# Designing a minibinder for the metallopeptidase ImmA

Target, bacterial ImmA: MWIDEVVTGLLDLYATKDVYELYEALEISIVYLEEDSILLQGHDALYNRNYLDREVVFLRGGLSLEYERFILAHELGHALLHTHLVSNTFHSLTNLDKLEKQASYFAVRLLDVKLDSIALEGFTIEQIASTLELPMECLEIIREMEEGYGLNP

Starting binder, 69 residues: MLSPGEQAFARIRRKRRRRRRRRGSRRSASRVESTIQPIGPNLLLFTYTLYDDDGDPYKFHILVLLNPQ

Predicted structure:
Amino acid sequence: MWIDEVVTGLLDLYATKDVYELYEALEISIVYLEEDSILLQGHDALYNRNYLDREVVFLRGGLSLEYERFILAHELGHALLHTHLVSNTFHSLTNLDKLEKQASYFAVRLLDVKLDSIALEGFTIEQIASTLELPMECLEIIREMEEGYGLNP
Amino acid sequence: MLSPGEQAFARIRRKRRRRRRRRGSRRSASRVESTIQPIGPNLLLFTYTLYDDDGDPYKFHILVLLNPQ
């Protein structure tokens, strides 16, 4: 899958898959906002690229470390995978859903999220998400990878 | 047009070349400044000013549409 190659390429170029080290190496700024910031409009983060191709992620404060790492990895996925889709029409909800699934898949692969199926046996996906402090979408992506229902971007 | 994977790799290589041209020293955390300007009945303009390692400012402009739903 082409997203796996991007993750591998980052590791080859920067010798790390640590999301904070990658933000520094790629010169993407992180700006922490108040939990109720109206800039975020209820979302956990907002990615932006300015007129100089400088990049920022505005991030909700007060997130757990594991949740924050996933959100940052997800936004990094948008920064790397979706830079040239601006010229395309956005009228299809399928296109928006596909882009979000691609960014979440990137995050799962970058963070190398693994579940211990024995320790989590009998738990619902909601219980696992709450226990691990990870978004539901992260766990849904992992489940699809294990069942062979892959993201085919 | 390049494929999605080729576009991603081209961006990665461009960032790497820019980093090698810089002197690469680490600095204190950059300051962040912000303003909020109402520019319409339900429209706010956020302007964030960040600073690079040389102390030069650069800005991000974010439009927020307020929805009273």

The site has two parts. The binder's helix lies against a helical surface of the target that includes V6, L10 and L13, bordered by the acidic E27 and E55. The binder's strands cover target V31, L33, L39, V56 and F58, and run alongside the target strand around N50.

Each candidate carries swaps made in the parent sequence, the best design so far, and is compared with it. All structures and binding effects are computed rather than measured, so they may be mistaken.

## Candidate 1: F9->M

F9->M is predicted to be advantageous. In the binder's helix, F9 rests on target E5, V6 and G9, and methionine keeps V6 and G9. Nearby, binder I12 gains target L80, while binder R11 gains target R49 and a salt bridge to D53. A flexible side chain may let the helix settle more closely than a rigid ring does. This becomes the parent sequence.

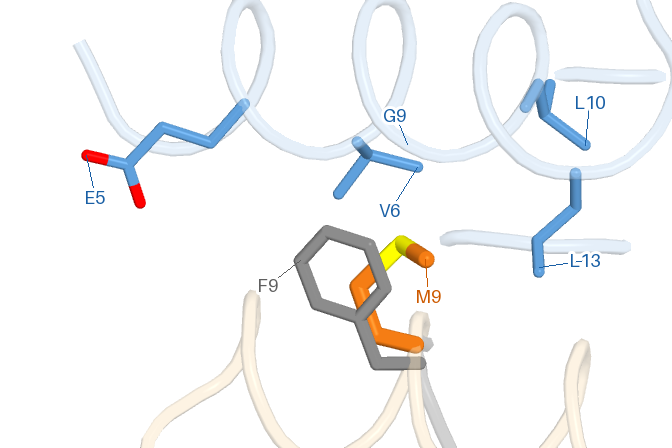
F9->M beside target E5, V6 and G9, with the old side chain gray, the new one orange and target residues blue. These views use one predicted model apiece and draw its polar contacts as dashes; the text goes by what most predictions agree on, which may be fewer bonds.

## Candidate 2: Y48->H

With Y48->H, the design is predicted to bind worse. From the binder's second strand, Y48 spans target L33, L39 and F58, whereas histidine reaches only F58. The smaller, more polar ring probably covers this hydrophobic patch poorly, so tyrosine stays.

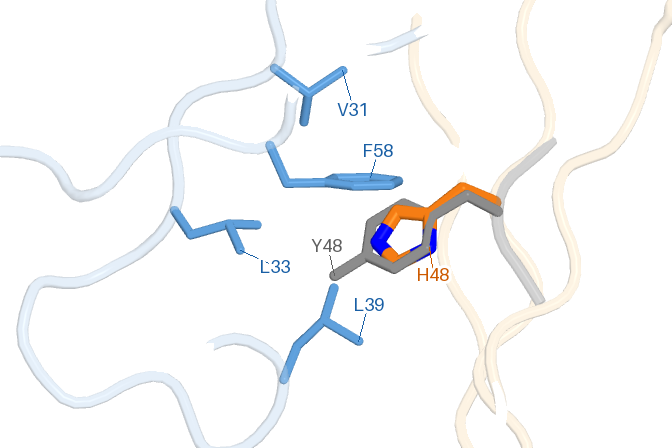
Y48->H with target L33, L39 and F58.

## Candidate 3: R11->K + F60->M

R11->K + F60->M is predicted to be severely damaging. In the parent sequence, helix residue R11 pairs with target D53 and E55, and third-strand F60 lies across target N48, N50, R54, E55 and V56. The candidate has no reliable bound structure, so its new contacts are unknown. Lysine keeps the charge, which makes loss of the broad ring the likelier cause. Both swaps are dropped.

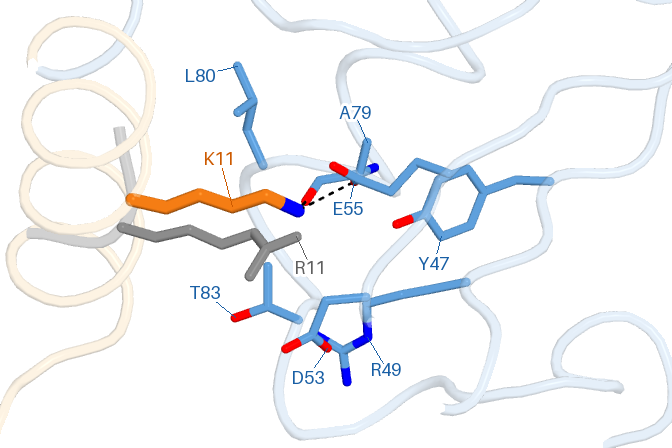
R11->K with target R49, D53, E55 and T83.

## Candidate 4: R19->M + F60->L

The prediction for R19->M + F60->L is much worse binding. The swaps remove the helix's salt bridge from R19 to target E27, along with the F60 ring, and again the binder's placement is uncertain. The recurrence suggests that position 60 needs more than a hydrophobic chain, although neither replacement is tested alone. The parent sequence stands.

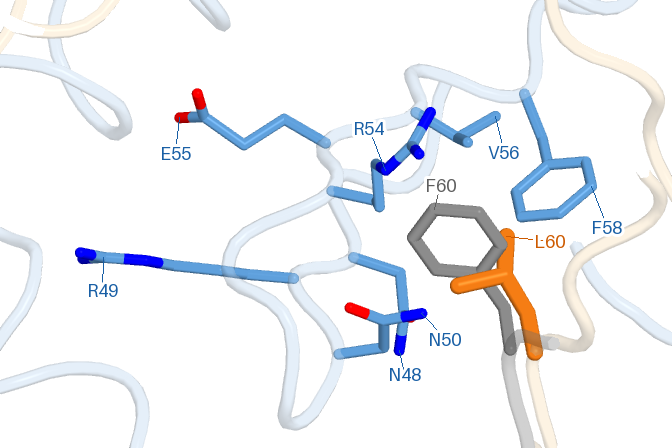
F60->L with target N48, N50, R54, E55 and V56.

## Candidate 5: S28->R + Y58->A

S28->R + Y58->A is predicted to bind better. The new loop arginine only grazes target E24, and alanine in the third strand still touches target R54, as tyrosine does. Elsewhere, binder R19 bonds to the backbone of target A25, R22 pairs with target E27, and R27 meets target R54, while binder D52 loses its salt bridge to R54. Added charge or reduced bulk could explain the gain. Both swaps enter the parent sequence.

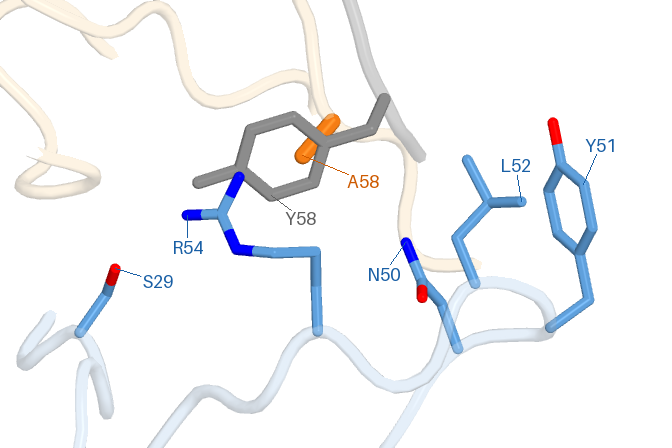
Y58->A with target S29, N50 and R54.

## Candidate 6: R27->Y

R27->Y is predicted to be damaging. The loop arginine lies against target E27 and R54, despite sharing the latter's charge. Tyrosine touches target E24 and E27 and makes a backbone hydrogen bond to S29. However, binder R11 and R18 lose salt bridges to target D53, and R26 loses its bridge to E24. Those losses may outweigh the local gain, and arginine is retained.

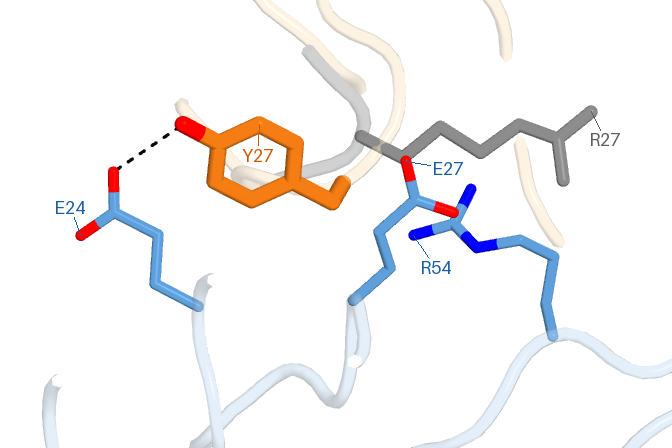
R27->Y with target E24, E27 and R54.

## Candidate 7: R22->Q + L65->W

Binding is predicted to be far worse with R22->Q + L65->W. In the helix, neutral glutamine gives up the salt bridge to target E27. In the third strand, tryptophan preserves the backbone hydrogen bond to target Q41 but adds no contact. The lost charge is a plausible cause, though the added bulk may contribute. Neither swap is kept.

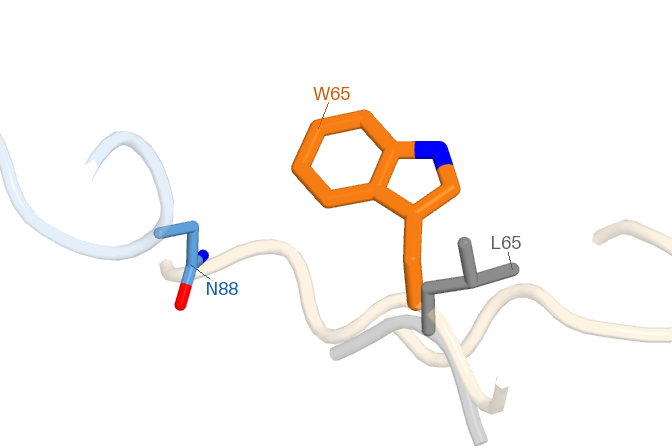
L65->W near target N88.

## Candidate 8: R11->M + R13->L

R11->M + R13->L is predicted to be strongly damaging. Both sit in the helix, where the new leucine makes firmer contact with target L13. Methionine still touches target T83 but cannot pair with D53 or E55, and binder K15 loses its bond to the backbone of target L26. Extra hydrophobic contact seems a poor trade for these polar interactions, and the pair is set aside.

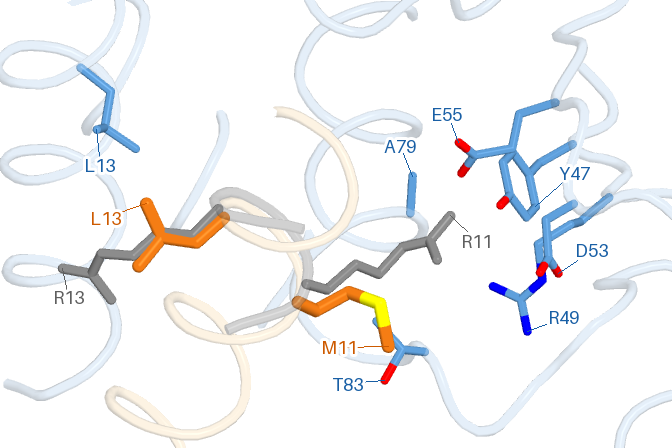
R11->M + R13->L with target L13, D53, E55 and T83.

## Candidate 9: L65->N

L65->N is predicted to be tolerated, with little change. The backbone hydrogen bond to target Q41 fades to a glancing contact, suggesting that this end of the third strand contributes little. The parent sequence keeps leucine.

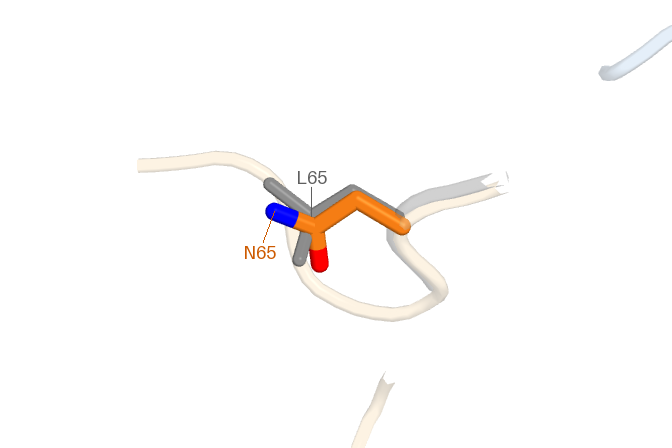
L65->N, with no target residue close enough to draw.

## Candidate 10: L50->A + A58->L

L50->A + A58->L is predicted to bind much worse. Second-strand L50 covers target V31 and V56, which alanine cannot reach. Leucine at 58 still touches target R54, while binder R27 loses target E27 and R54. Uncovering the valines, crowding near R54, or both may be responsible. The swaps are discarded.

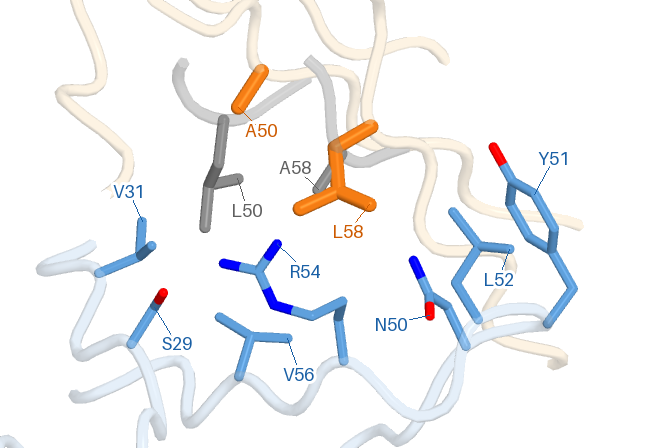
L50->A + A58->L with target V31, R54 and V56.

## Candidate 11: A29->V + L65->N

Together, A29->V + L65->N are predicted to be advantageous. Loop position 29 only brushes target S29 before and after, asparagine again loosens the contact with target Q41, and binder F60 gains target R49. Since L65->N alone changes little, the benefit probably depends on valine, but the contacts do not show why. This becomes the parent sequence.

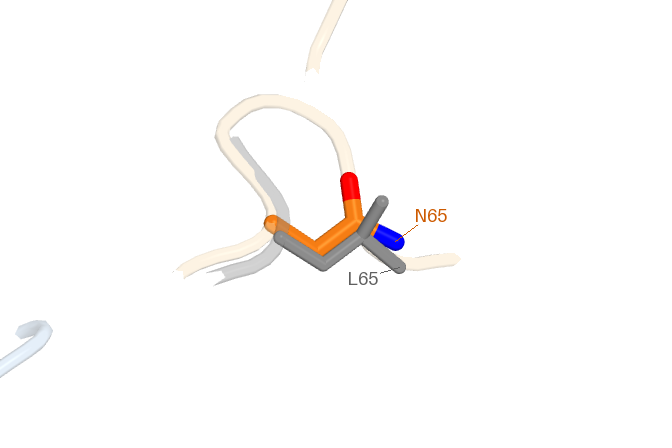
L65->N, with no target residue within drawing range.

## Candidate 12: M1->Q + K15->V

For M1->Q + K15->V, worse binding is predicted. The binder's first residue makes no lasting contact in either form. In the helix, K15 pairs with target E55 and bonds to the backbone of L26, while valine merely rests against L26. Losing the lysine's charged tip is the likely cost, and neither swap is adopted.

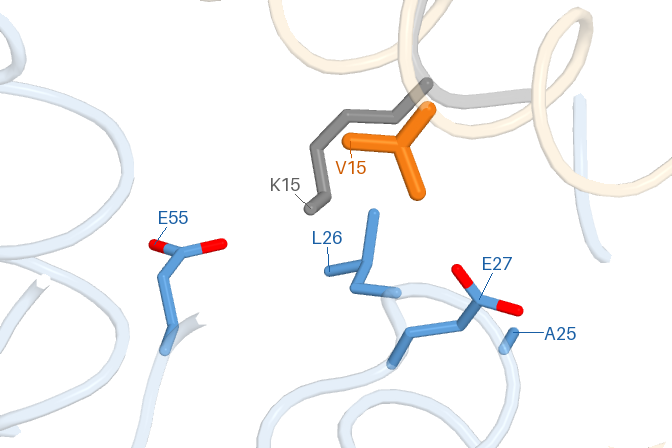
K15->V with target L26 and E55.

## Candidate 13: K15->V + R16->L

K15->V + R16->L is also predicted to be damaging. Valine loses the same polar contacts. Next door, leucine keeps target Y14 but leaves L13, and binder I12 gains Y14. The shared swap strengthens the case for lysine at 15, and the parent sequence is unchanged.

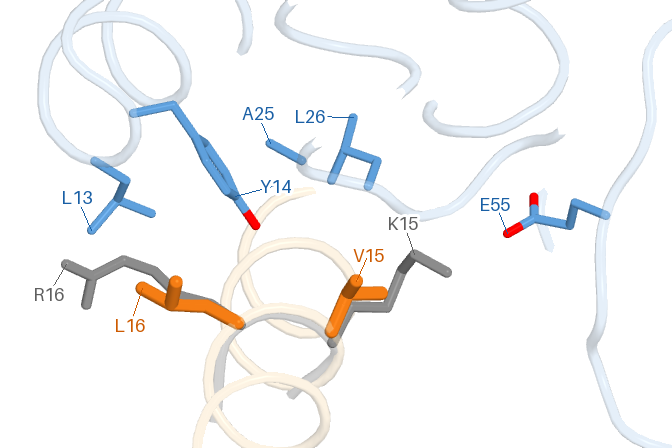
K15->V + R16->L with target L13, Y14, L26 and E55.

## Candidate 14: R16->L + D53->E

R16->L + D53->E is predicted to bind about as well as the parent sequence. Leucine holds arginine's contacts with target L13 and Y14 and adds a backbone hydrogen bond to Y14. Binder loop position 53 stays clear of the target. Position 16 seems to supply packing more than charge, but neither swap is carried forward.

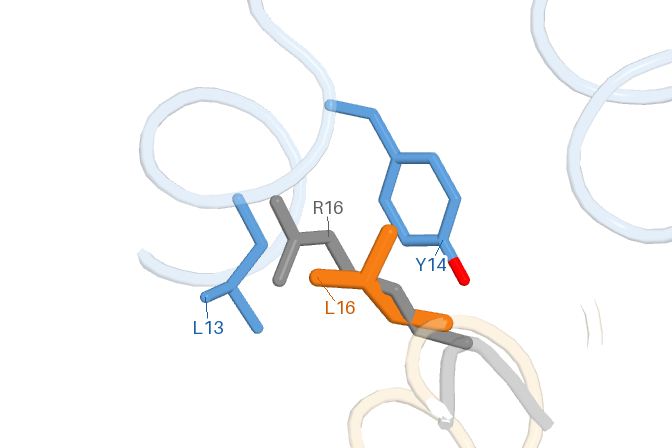
R16->L with target L13 and Y14.

## Candidate 15: K59->R

K59->R is predicted to be tolerated, making no real difference. This third-strand position bonds to target N50 through its backbone, which either side chain allows. Lysine stays.

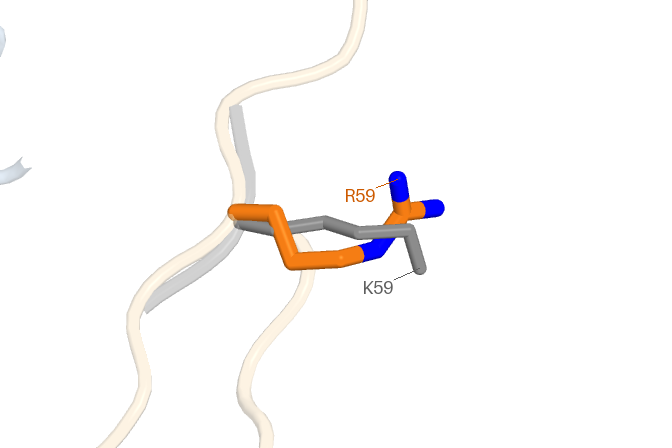
K59->R, with no target residue near enough to show.

## Candidate 16: R11->K + R16->K

Predicted binding is essentially unchanged by R11->K + R16->K. K11 loses target D53 but keeps the E55 salt bridge and bonds to the backbone of A79. K16 rests on target Y14 and bonds to the backbone of L13. Lysine appears adequate at 11, which further implicates F60->M in candidate 3. The parent sequence keeps both arginines.

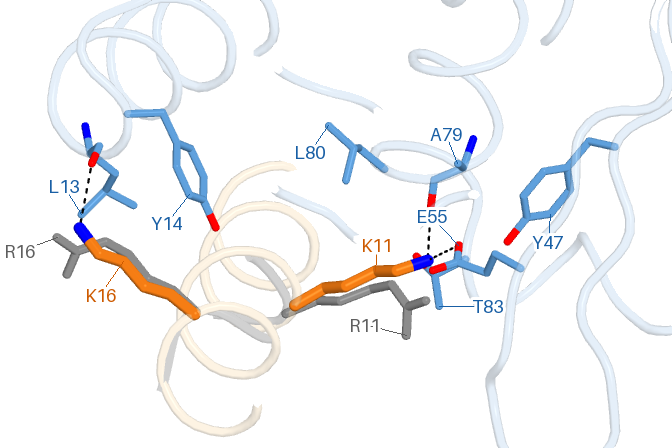
R11->K + R16->K with target L13, Y14, E55 and A79.

## Candidate 17: I39->V

I39->V is predicted to be neutral. Neither side chain at this first-strand position makes steady contact with the target, so trimming it probably leaves the interface alone. Isoleucine remains.

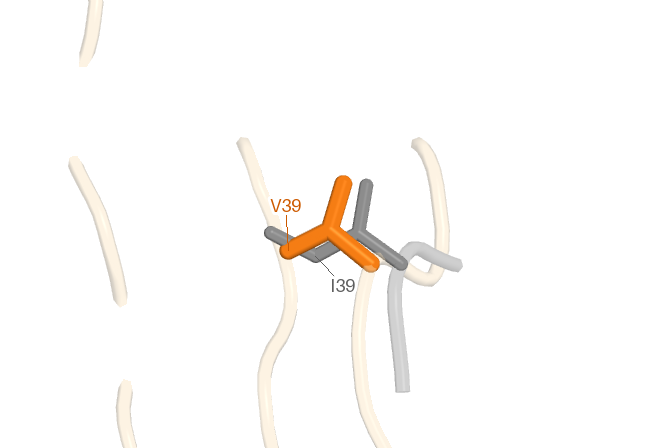
I39->V, with no target residue close enough to appear.

## What the target wants

The best design is candidate 11, carrying F9->M + S28->R + A29->V + Y58->A + L65->N. It is predicted to bind far better than the start, with a confidently modelled interface.

Final sequence: MLSPGEQAMARIRRKRRRRRRRRGSRRRVSRVESTIQPIGPNLLLFTYTLYDDDGDPAKFHILVNLNPQ

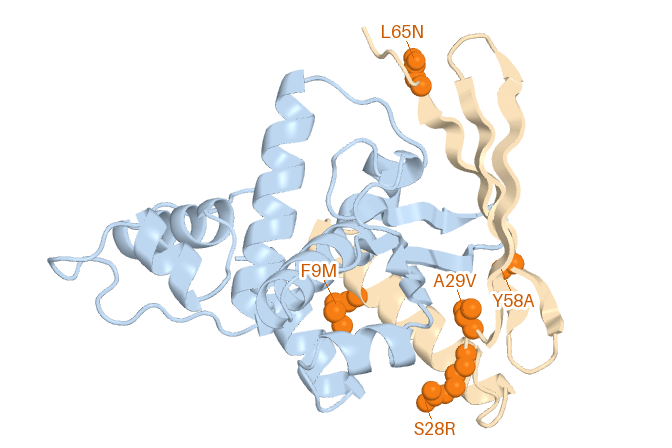
The final complex, with the target pale blue, the binder pale orange and side chains that differ from the start as orange spheres.

Along the binder's helix, the predictions favor methionine over phenylalanine at 9, against target V6 and G9. They also favor positive side chains at 11 and 15, facing target E55, and probably at 19 and 22, near target E27. In the loop, arginine is preferred to tyrosine at 27.

On the strands, they favor broad hydrophobic cover: Y48 over target L33, L39 and F58, L50 over V31 and V56, and an aromatic F60 across N48, N50 and V56. Alanine at 58, arginine at 28 and valine at 29 accompany gains, though each arrives with another swap. Binder positions 16, 39, 53 and 59 accept the replacements tried, and 65 accepts asparagine.

The changes to avoid, on these predictions, are neutralizing the basic residues that face the acidic rim and shrinking the side chains at 48, 50 and 60. Much of that evidence comes from paired swaps, so the pattern is firmer than the blame on any one residue.